# Fitting a nanobody to ribosomal protein L7Ae

An aspartate sits on a helix of ribosomal protein L7Ae from Eubacterium, offering a negative charge beside a surface of isoleucines and valines. That surface is our target site, and our binder is a nanobody. Every structure and outcome here is a computed prediction, and no affinity has been measured.

The target: MNSNISFLGIITKAGKVVSGDESVLDTIRSGKAKLVLVASDASDNTIKKYTDKCSYYKVDIKVVSTKEELGMLTGTSIRAVVAIVDENMANTLKSKIEKV

The starting nanobody: QVQLQESGGGLVQAGGSLRLSCTYSGQKSRILAMGWFRQAPGKERETVATIFLVTDPTQYADAVKGRFTISRDNAKDTVYLEMNSLKPEDTAVYYCASQRRGSPASYFANWGQGTQVTVSS

The predicted pose of the binder on its target:
Amino acid sequence: MNSNISFLGIITKAGKVVSGDESVLDTIRSGKAKLVLVASDASDNTIKKYTDKCSYYKVDIKVVSTKEELGMLTGTSIRAVVAIVDENMANTLKSKIEKV
Amino acid sequence: QVQLQESGGGLVQAGGSLRLSCTYSGQKSRILAMGWFRQAPGKERETVATIFLVTDPTQYADAVKGRFTISRDNAKDTVYLEMNSLKPEDTAVYYCASQRRGSPASYFANWGQGTQVTVSS
Repeated sequence: MNSNISFLGIITKAGKVVSGDESVLDTIRSGKAKLVLVASDASDNTIKKYTDKCSYYKVDIKVVSTKEELGMLTGTSIRAVVAIVDENMANTLKSKIEKV
Repeated sequence: QVQLQESGGGLVQAGGSLRLSCTYSGQKSRILAMGWFRQAPGKERETVATIFLVTDPTQYADAVKGRFTISRDNAKDTVYLEMNSLKPEDTAVYYCASQRRGSPASYFANWGQGTQVTVSS
């Protein structure tokens, strides 16, 4: 299947992805998060939570994909939220998402 | 399927204002977000503004912050783009698009036909 977020798998192999609710929140608050992805099948409360947090801390966020796909690309089974901590890789992924 | 119809484009002088409208119909319960995008001649399509239909978070491109406002009227199944302080650089075809909840890898995948906005100096 052709996926506009498949580059996330490369970012994971480079060790530049943080996943898990508390780890991603800490990464946002500390300024290390360069892009946050939230699954589009996450709950409305989850989407609002991360959108509000990213707005407050001025972090880029995209709501895309599914929990299953984010999990698979980051080496887990299901994942609602991930953060990318490398600026260049985050900008590359953001560009690929937006070229749909 | 979601059907999208844009309106409100036209010719306006620099410094002027326009209001774009996008009506949506069909499988509305699957819509997560709506957005406005634009494509100028010789350039790639870019995000202008997005809005989530249930909880209202908005996002704007840097180039339009403070000048453009996205809003929605759920009673009319309509999303608006209020464009103020228009510049010639805003000249483009403006597209309304929807993002479906739970779509693998898709960001915004369902598009209207577009409406031309031309800003003259």

Numbering runs sequentially along each chain, without an antibody scheme. Initially, the binder's CDR2 loop lies along the helix running from target Asp44 to Ser55. CDR3 pairs its Arg101 with that aspartate and also reaches the target strand around Val63. Each mutant is built on the running best and compared with it.

## Y107L and F108I

How does Y107L with F108I look for binding? Poor: predicted binding deteriorates sharply. In CDR3, Tyr107 hydrogen-bonds to target Lys62 and rests against Lys62, Val64, Ile97 and Glu98, while binder Phe108 only grazes target Val100. The mutant cannot be placed reliably. Losing the well-connected tyrosine ring is a plausible cause, though both replacements could contribute.

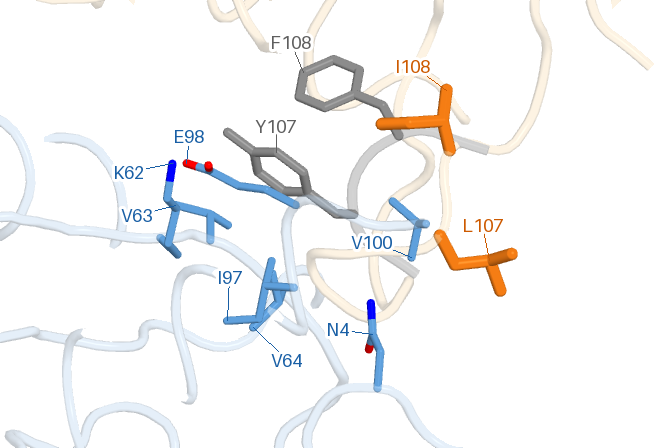
Y107L and F108I overlaid on the earlier pose, with old side chains gray, new ones orange, and target residues including Lys62, Val64 and Val100 blue. Dashes in these pictures mark polar contacts in a single prediction; the text goes by what most predictions agree on, which may be fewer bonds.

## Q59V and S106N

Which direction does affinity move with Q59V and S106N? Steeply downward, in the prediction. Gln59 in CDR2 hydrogen-bonds to the backbone of target Ile61, and Ser106 in CDR3 brushes target Asn4. No convincing complex emerges for the mutant, perhaps because valine's side chain cannot supply that hydrogen bond.

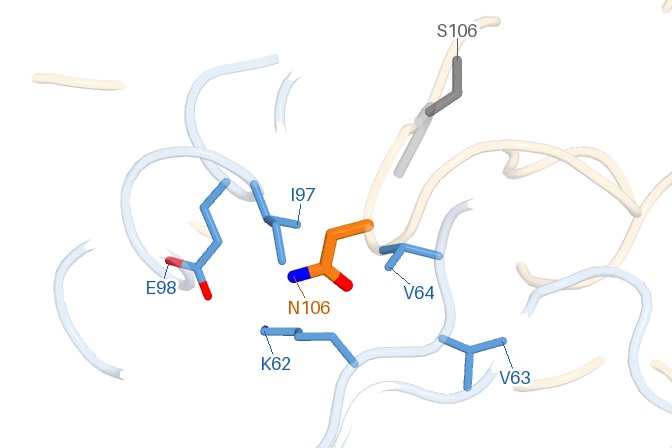
S106N overlaid on the earlier pose, with target Lys62, Val64 and Ile97.

## Q99L and Y107E

What happens to binding if we go with Q99L and Y107E? It is predicted to get much weaker. These CDR3 replacements remove Gln99's hydrogen bond to the target Val63 backbone and Tyr107's ring, leaving the binder's placement uncertain. Glutamate seems ill suited to the target's nonpolar Val64 and Ile97 and acidic Glu98, but its effect is not isolated.

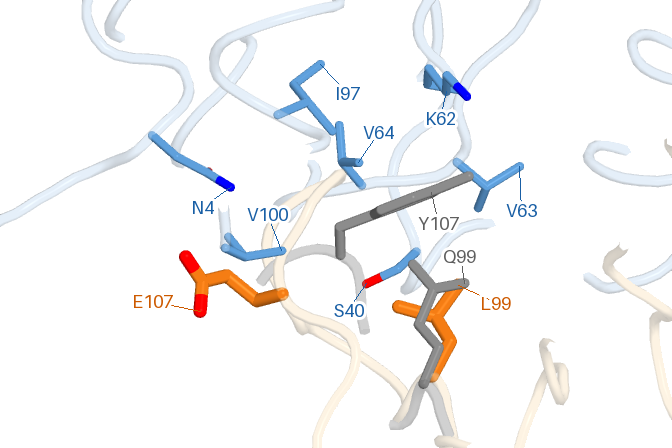
Q99L and Y107E overlaid on the earlier pose, with target Val63, Val64 and Ile97.

## R101E and F108W

Would you expect R101E with F108W to help this binder engage the target? No, the pair is expected to hinder engagement severely. Binder Arg101 forms a salt bridge with target Asp44 and a hydrogen bond to the target Ala42 backbone, whereas binder Phe108 is peripheral. The mutant finds no dependable pose, plausibly because glutamate and aspartate repel each other.

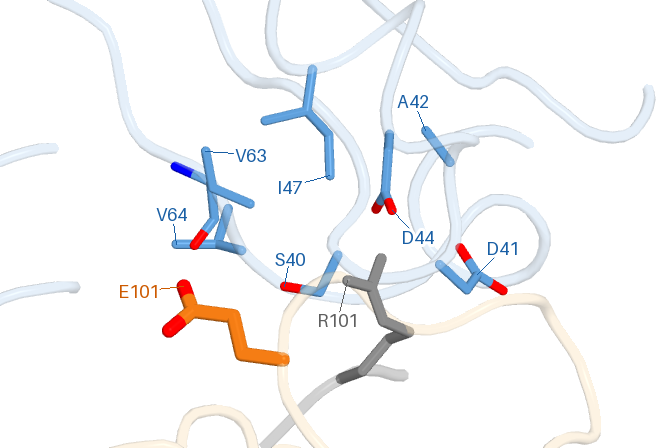
R101E with target Ser40, Ala42 and Asp44.

## A33E and Y107W

How do A33E and Y107W look for binding? Promising: modelled binding improves. Binder Trp107 gives up tyrosine's hydrogen bond but still covers target Lys62, Val64, Ile97 and Glu98. Position 33 in CDR1 makes no lasting contact before or after. Elsewhere, binder Pro57 gains target Ser55, and binder Phe52 leaves target Ile47. The broader ring may fill its patch better, although neither replacement can take sole credit. Both carry forward in the new running best.

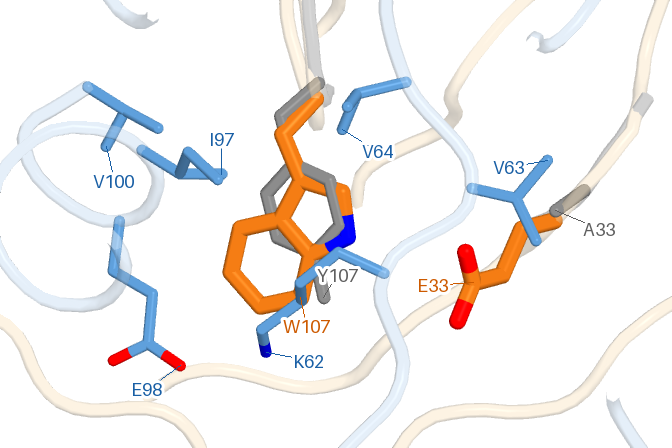
A33E and Y107W with target Lys62, Val64, Ile97 and Glu98.

## R100K and R101Y

Which way does affinity move with R100K and R101Y? Computed affinity falls a long way. In CDR3, Arg100 only skims target Ser40, but Arg101 pairs with target Asp44. Tyrosine has no positive charge to continue that salt bridge, which may be why the mutant lacks a credible docking position.

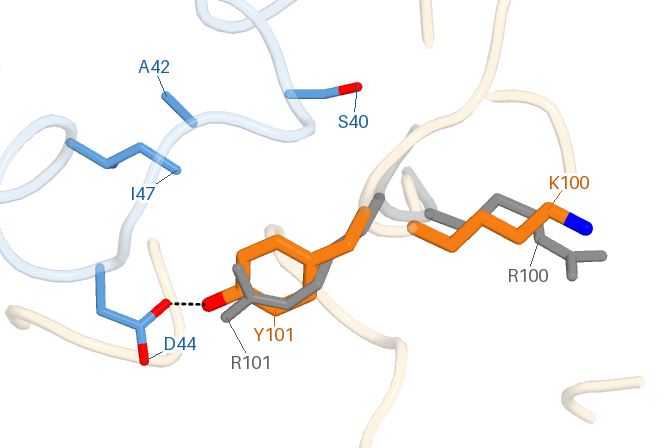
R100K and R101Y with target Ser40 and Asp44.

## P57V and Q99L

What happens if we go with P57V and Q99L? Predicted binding improves. In CDR2, Val57 keeps proline's contacts with target Thr51 and Ser55. In CDR3, Leu99 trades a hydrogen bond to the target Val63 backbone for nonpolar contact with that residue.

Binder Phe52 and Val54 gain target Ile61 and Lys48, respectively, while binder Leu32 leaves target Val63 and binder Ala105 loses its backbone hydrogen bond to target Asn4. A better hydrophobic fit may explain the net gain. The pair joins the running best.

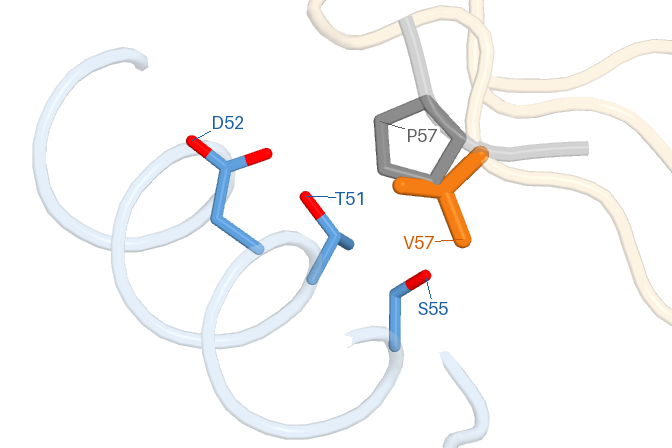
P57V with target Thr51, Asp52 and Ser55.

## F52M and V57S

Would you expect F52M and V57S to help engagement? No, the prediction is that they hinder it greatly. In CDR2, Phe52 spans target Thr51, Ile61 and Val63, whereas methionine meets Ile47 and Val63. Binder Ser57 loses target Ser55 and scarcely reaches Thr51. Binder Thr55 now leans on target Thr51 without its hydrogen bond. The loop appears less well seated, even though its Val54 gains target Asp44.

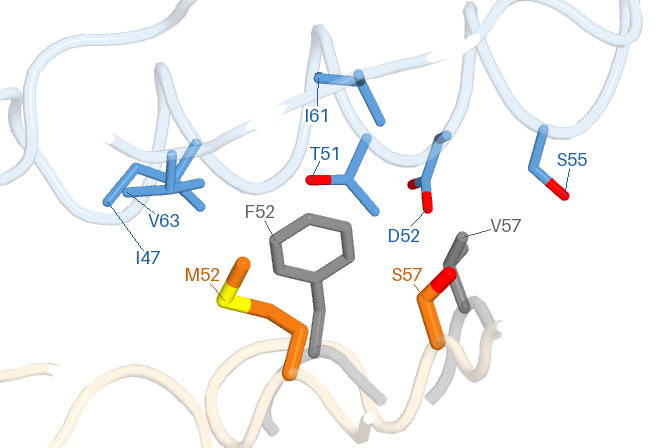
F52M and V57S with target Thr51, Ser55, Ile61 and Val63.

## V57A and W107F

How does V57A with W107F look? Poor, with a large drop in predicted binding. Binder Ala57 lets go of target Ser55 and only grazes Thr51. Binder Phe107 retains target Val100 but loses Lys62, Val64, Ile97 and Glu98. Both smaller side chains probably leave gaps, and a new salt bridge from binder Glu44 to target Lys99 does not rescue the mutant.

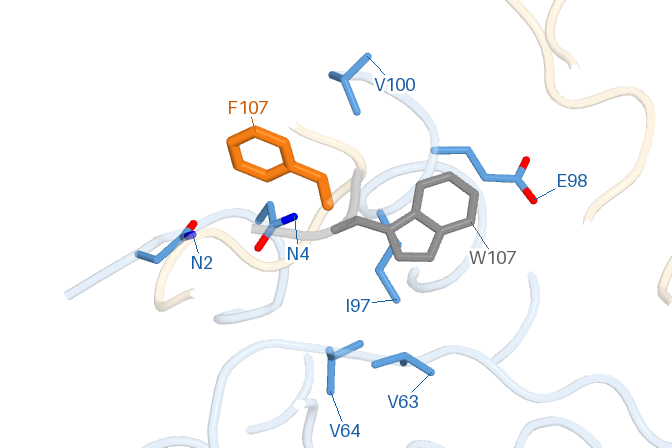
W107F with target Val64, Ile97, Glu98 and Val100.

## V54I and F108Y

Which direction does affinity take with V54I and F108Y? Downward, as modelled. In CDR2, Ile54 keeps valine's contact with target Lys48 and adds Asp44. Binder Tyr108 loses phenylalanine's faint touch on target Val100. These contacts do not readily explain the decline.

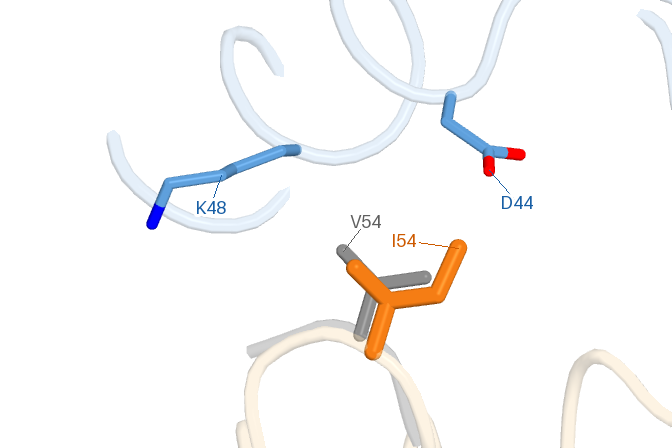
V54I with target Asp44 and Lys48.

## V54L

What happens to binding with V54L alone? It is predicted to improve greatly. Where binder Val54 meets only target Lys48, leucine lies against Asp44, Ile47 and Lys48. Its branch sits farther from the backbone than that of valine or isoleucine, which may help it reach the nonpolar Ile47. Binder Phe37 also gains target Val100, and binder Ser106 forms a backbone hydrogen bond with target Ser65. This mutant becomes the running best.

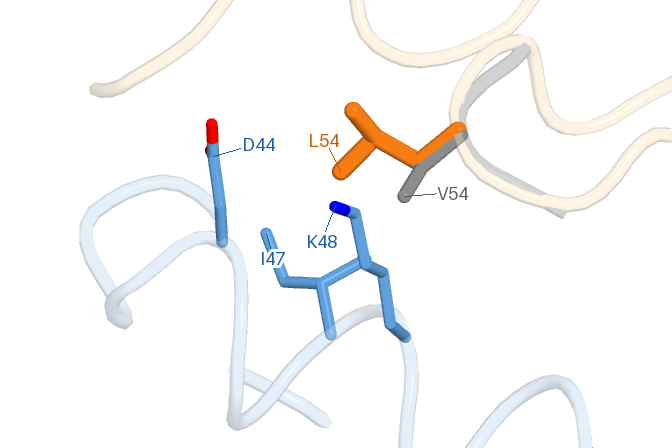
V54L with target Asp44, Ile47 and Lys48.

## F52L and S106A

Would you expect F52L with S106A to help? No, it hinders predicted engagement. Binder Leu52 keeps target Thr51 but exchanges Ile61 and Val63 for Ile47. Binder Ala106 preserves the backbone bond to target Ser65 but, lacking a hydroxyl, loses serine's hold on target Asn4. Binder Thr55 also loses its links to target Thr51 and Asp52, and binder Trp107 leaves target Val64. Either replacement could be responsible.

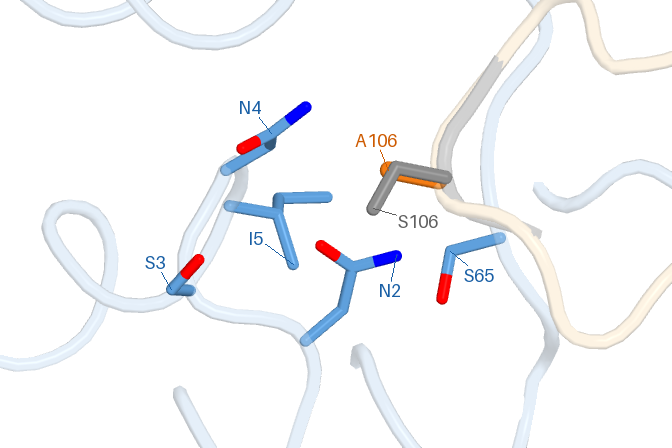
S106A with target Asn4 and Ser65.

## L54Y

How does L54Y look for binding? Poor: computed binding deteriorates badly. Binder Tyr54 retains leucine's contacts with target Asp44, Ile47 and Lys48, and even hydrogen-bonds to Asp44. However, the backbone bond between binder Ser106 and target Ser65 disappears. The bulky ring may shift how the nanobody sits, since the local contacts alone do not explain the loss.

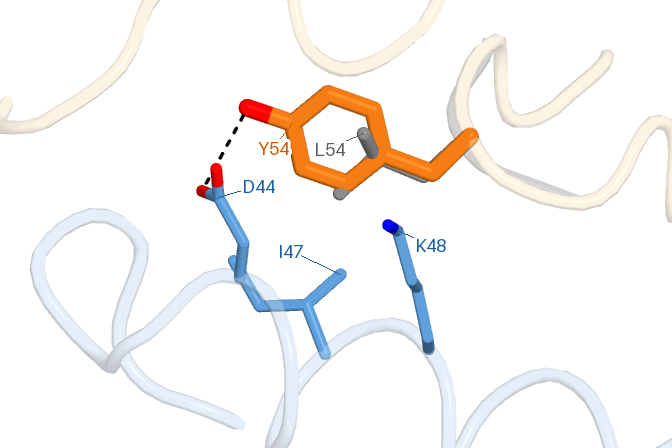
L54Y with target Asp44, Ile47 and Lys48.

## R100W and R101I

Where does affinity go with R100W and R101I? Far downward, by prediction. Binder Trp100, like the arginine before it, hardly meets target Ser40. Binder Ile101 merely brushes that serine and cannot form the salt bridge to target Asp44, and binder Phe37 loses target Val100. The missing charge pair is again the likeliest explanation.

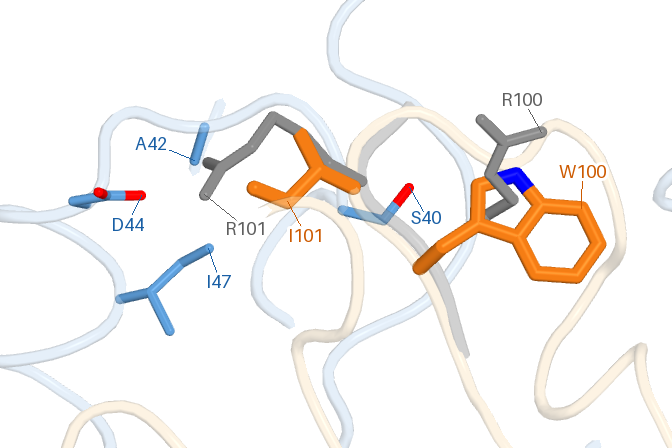
R100W and R101I with target Ser40 and Asp44.

## F52I

What happens if we go with F52I? Modelled binding gets much weaker. Binder Ile52 holds target Thr51 but misses Ile61 and Val63. Binder Phe37 and Thr55 also lose target Val100 and Asp52, respectively. This lone replacement suggests that being hydrophobic is not enough here: the phenyl ring's reach seems necessary to bridge the target's helix and strand.

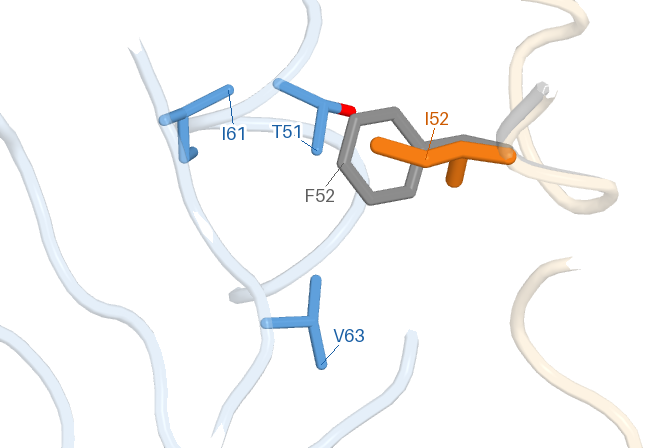
F52I with target Thr51, Ile61 and Val63.

## L32I and F52I

Would you expect L32I together with F52I to aid engagement? No, predicted engagement suffers. Binder Ile52 again keeps only target Thr51, while in CDR1, Ile32 retains target Ile47 and swaps Ser40 for Val63. Among other shifts, hydrogen bonds from binder Thr47 to target Glu98 and from binder Thr55 to target Thr51 vanish. The decline is milder than with F52I alone, perhaps because Ile32 covers the vacated valine.

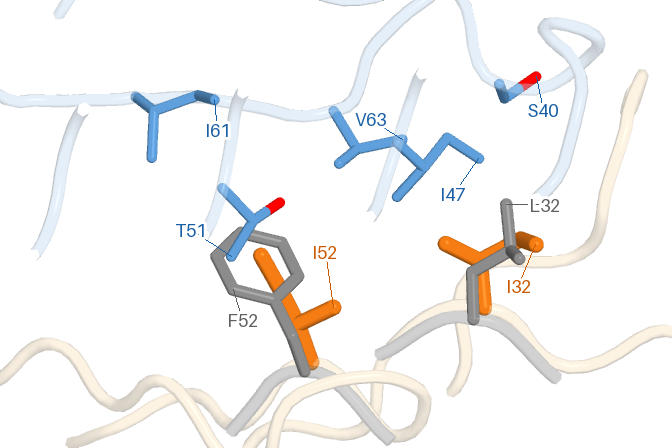
L32I and F52I with target Ser40, Ile47, Thr51 and Val63.

## V57L

How does V57L look for binding? Poor, as predicted binding falls steeply. In the running best, binder Val57 rests on target Ser55. Leucine touches target Thr51 as well, but neighbouring binder Thr55 loses target Asp52. The longer side chain may crowd the loop, though the contacts hardly account for so large a drop.

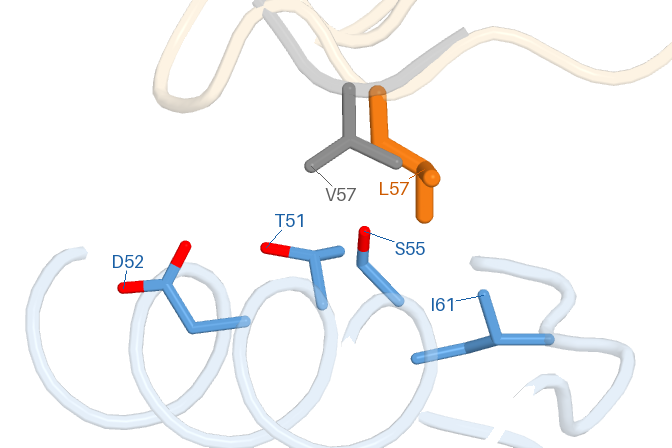
V57L with target Thr51, Asp52 and Ser55.

## F52L and S106Y

Which direction does affinity move with F52L and S106Y? Sharply downward, as computed. Binder Leu52 retains only target Val63. Binder Tyr106 reaches target Val64 and Ile97 and bonds to Asn4 through its backbone, while the backbone bond to target Ser65 passes to binder Ala105. Binder Thr47 and Thr55 lose their hydrogen bonds to the target. The new CDR3 contacts apparently cannot offset the losses.

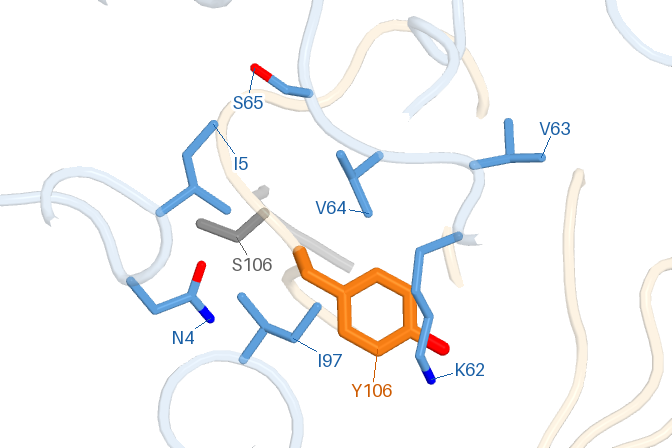
S106Y with target Asn4, Val64, Ser65 and Ile97.

## The design with A33E, V54L, P57V, Q99L and Y107W

The best design overall is the V54L mutant, which also carries A33E, Y107W, P57V and Q99L. It is predicted to bind far better than the start, and its interface is modelled with confidence.

Its sequence: QVQLQESGGGLVQAGGSLRLSCTYSGQKSRILEMGWFRQAPGKERETVATIFLLTDVTQYADAVKGRFTISRDNAKDTVYLEMNSLKPEDTAVYYCASLRRGSPASWFANWGQGTQVTVSS

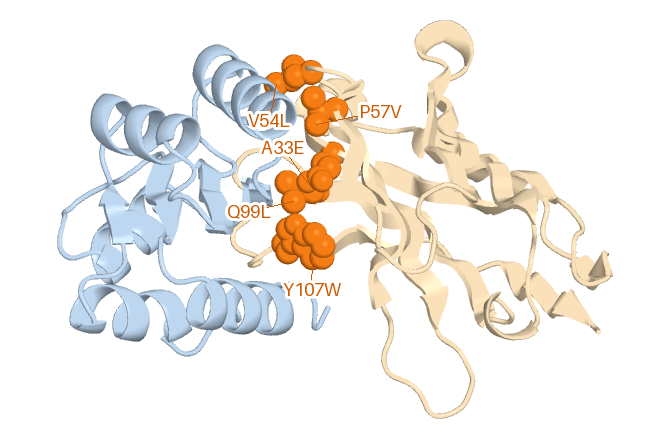
The final complex, with the target pale blue, the binder pale orange, and side chains that differ from the start as orange spheres.

## What this target wants from a binder

Along the target helix, the predictions favor closely sized hydrophobic side chains in CDR2. Binder Phe52 bridges target Thr51, Ile61 and Val63, binder Leu54 fits against target Asp44, Ile47 and Lys48, and binder Val57 meets target Ser55. Single replacements support each choice.

In CDR3, where the evidence comes from paired replacements, they favor a positive Arg101 opposite target Asp44, a nonpolar Leu99 on target Val63, and a broad Trp107 ring over target Lys62, Val64 and Ile97. The binder's polar Thr55, Gln59 and Ser106 supply hydrogen bonds around these anchors.

The predictions argue against removing the binder's ring at 52 or placing tyrosine at 54 or leucine at 57, and, less directly, against shrinking 57 or 107 or giving up the positive charge at 101. An added contact can accompany weaker predicted binding, so the favored side chain is one that fits while leaving the rest of the interface well seated.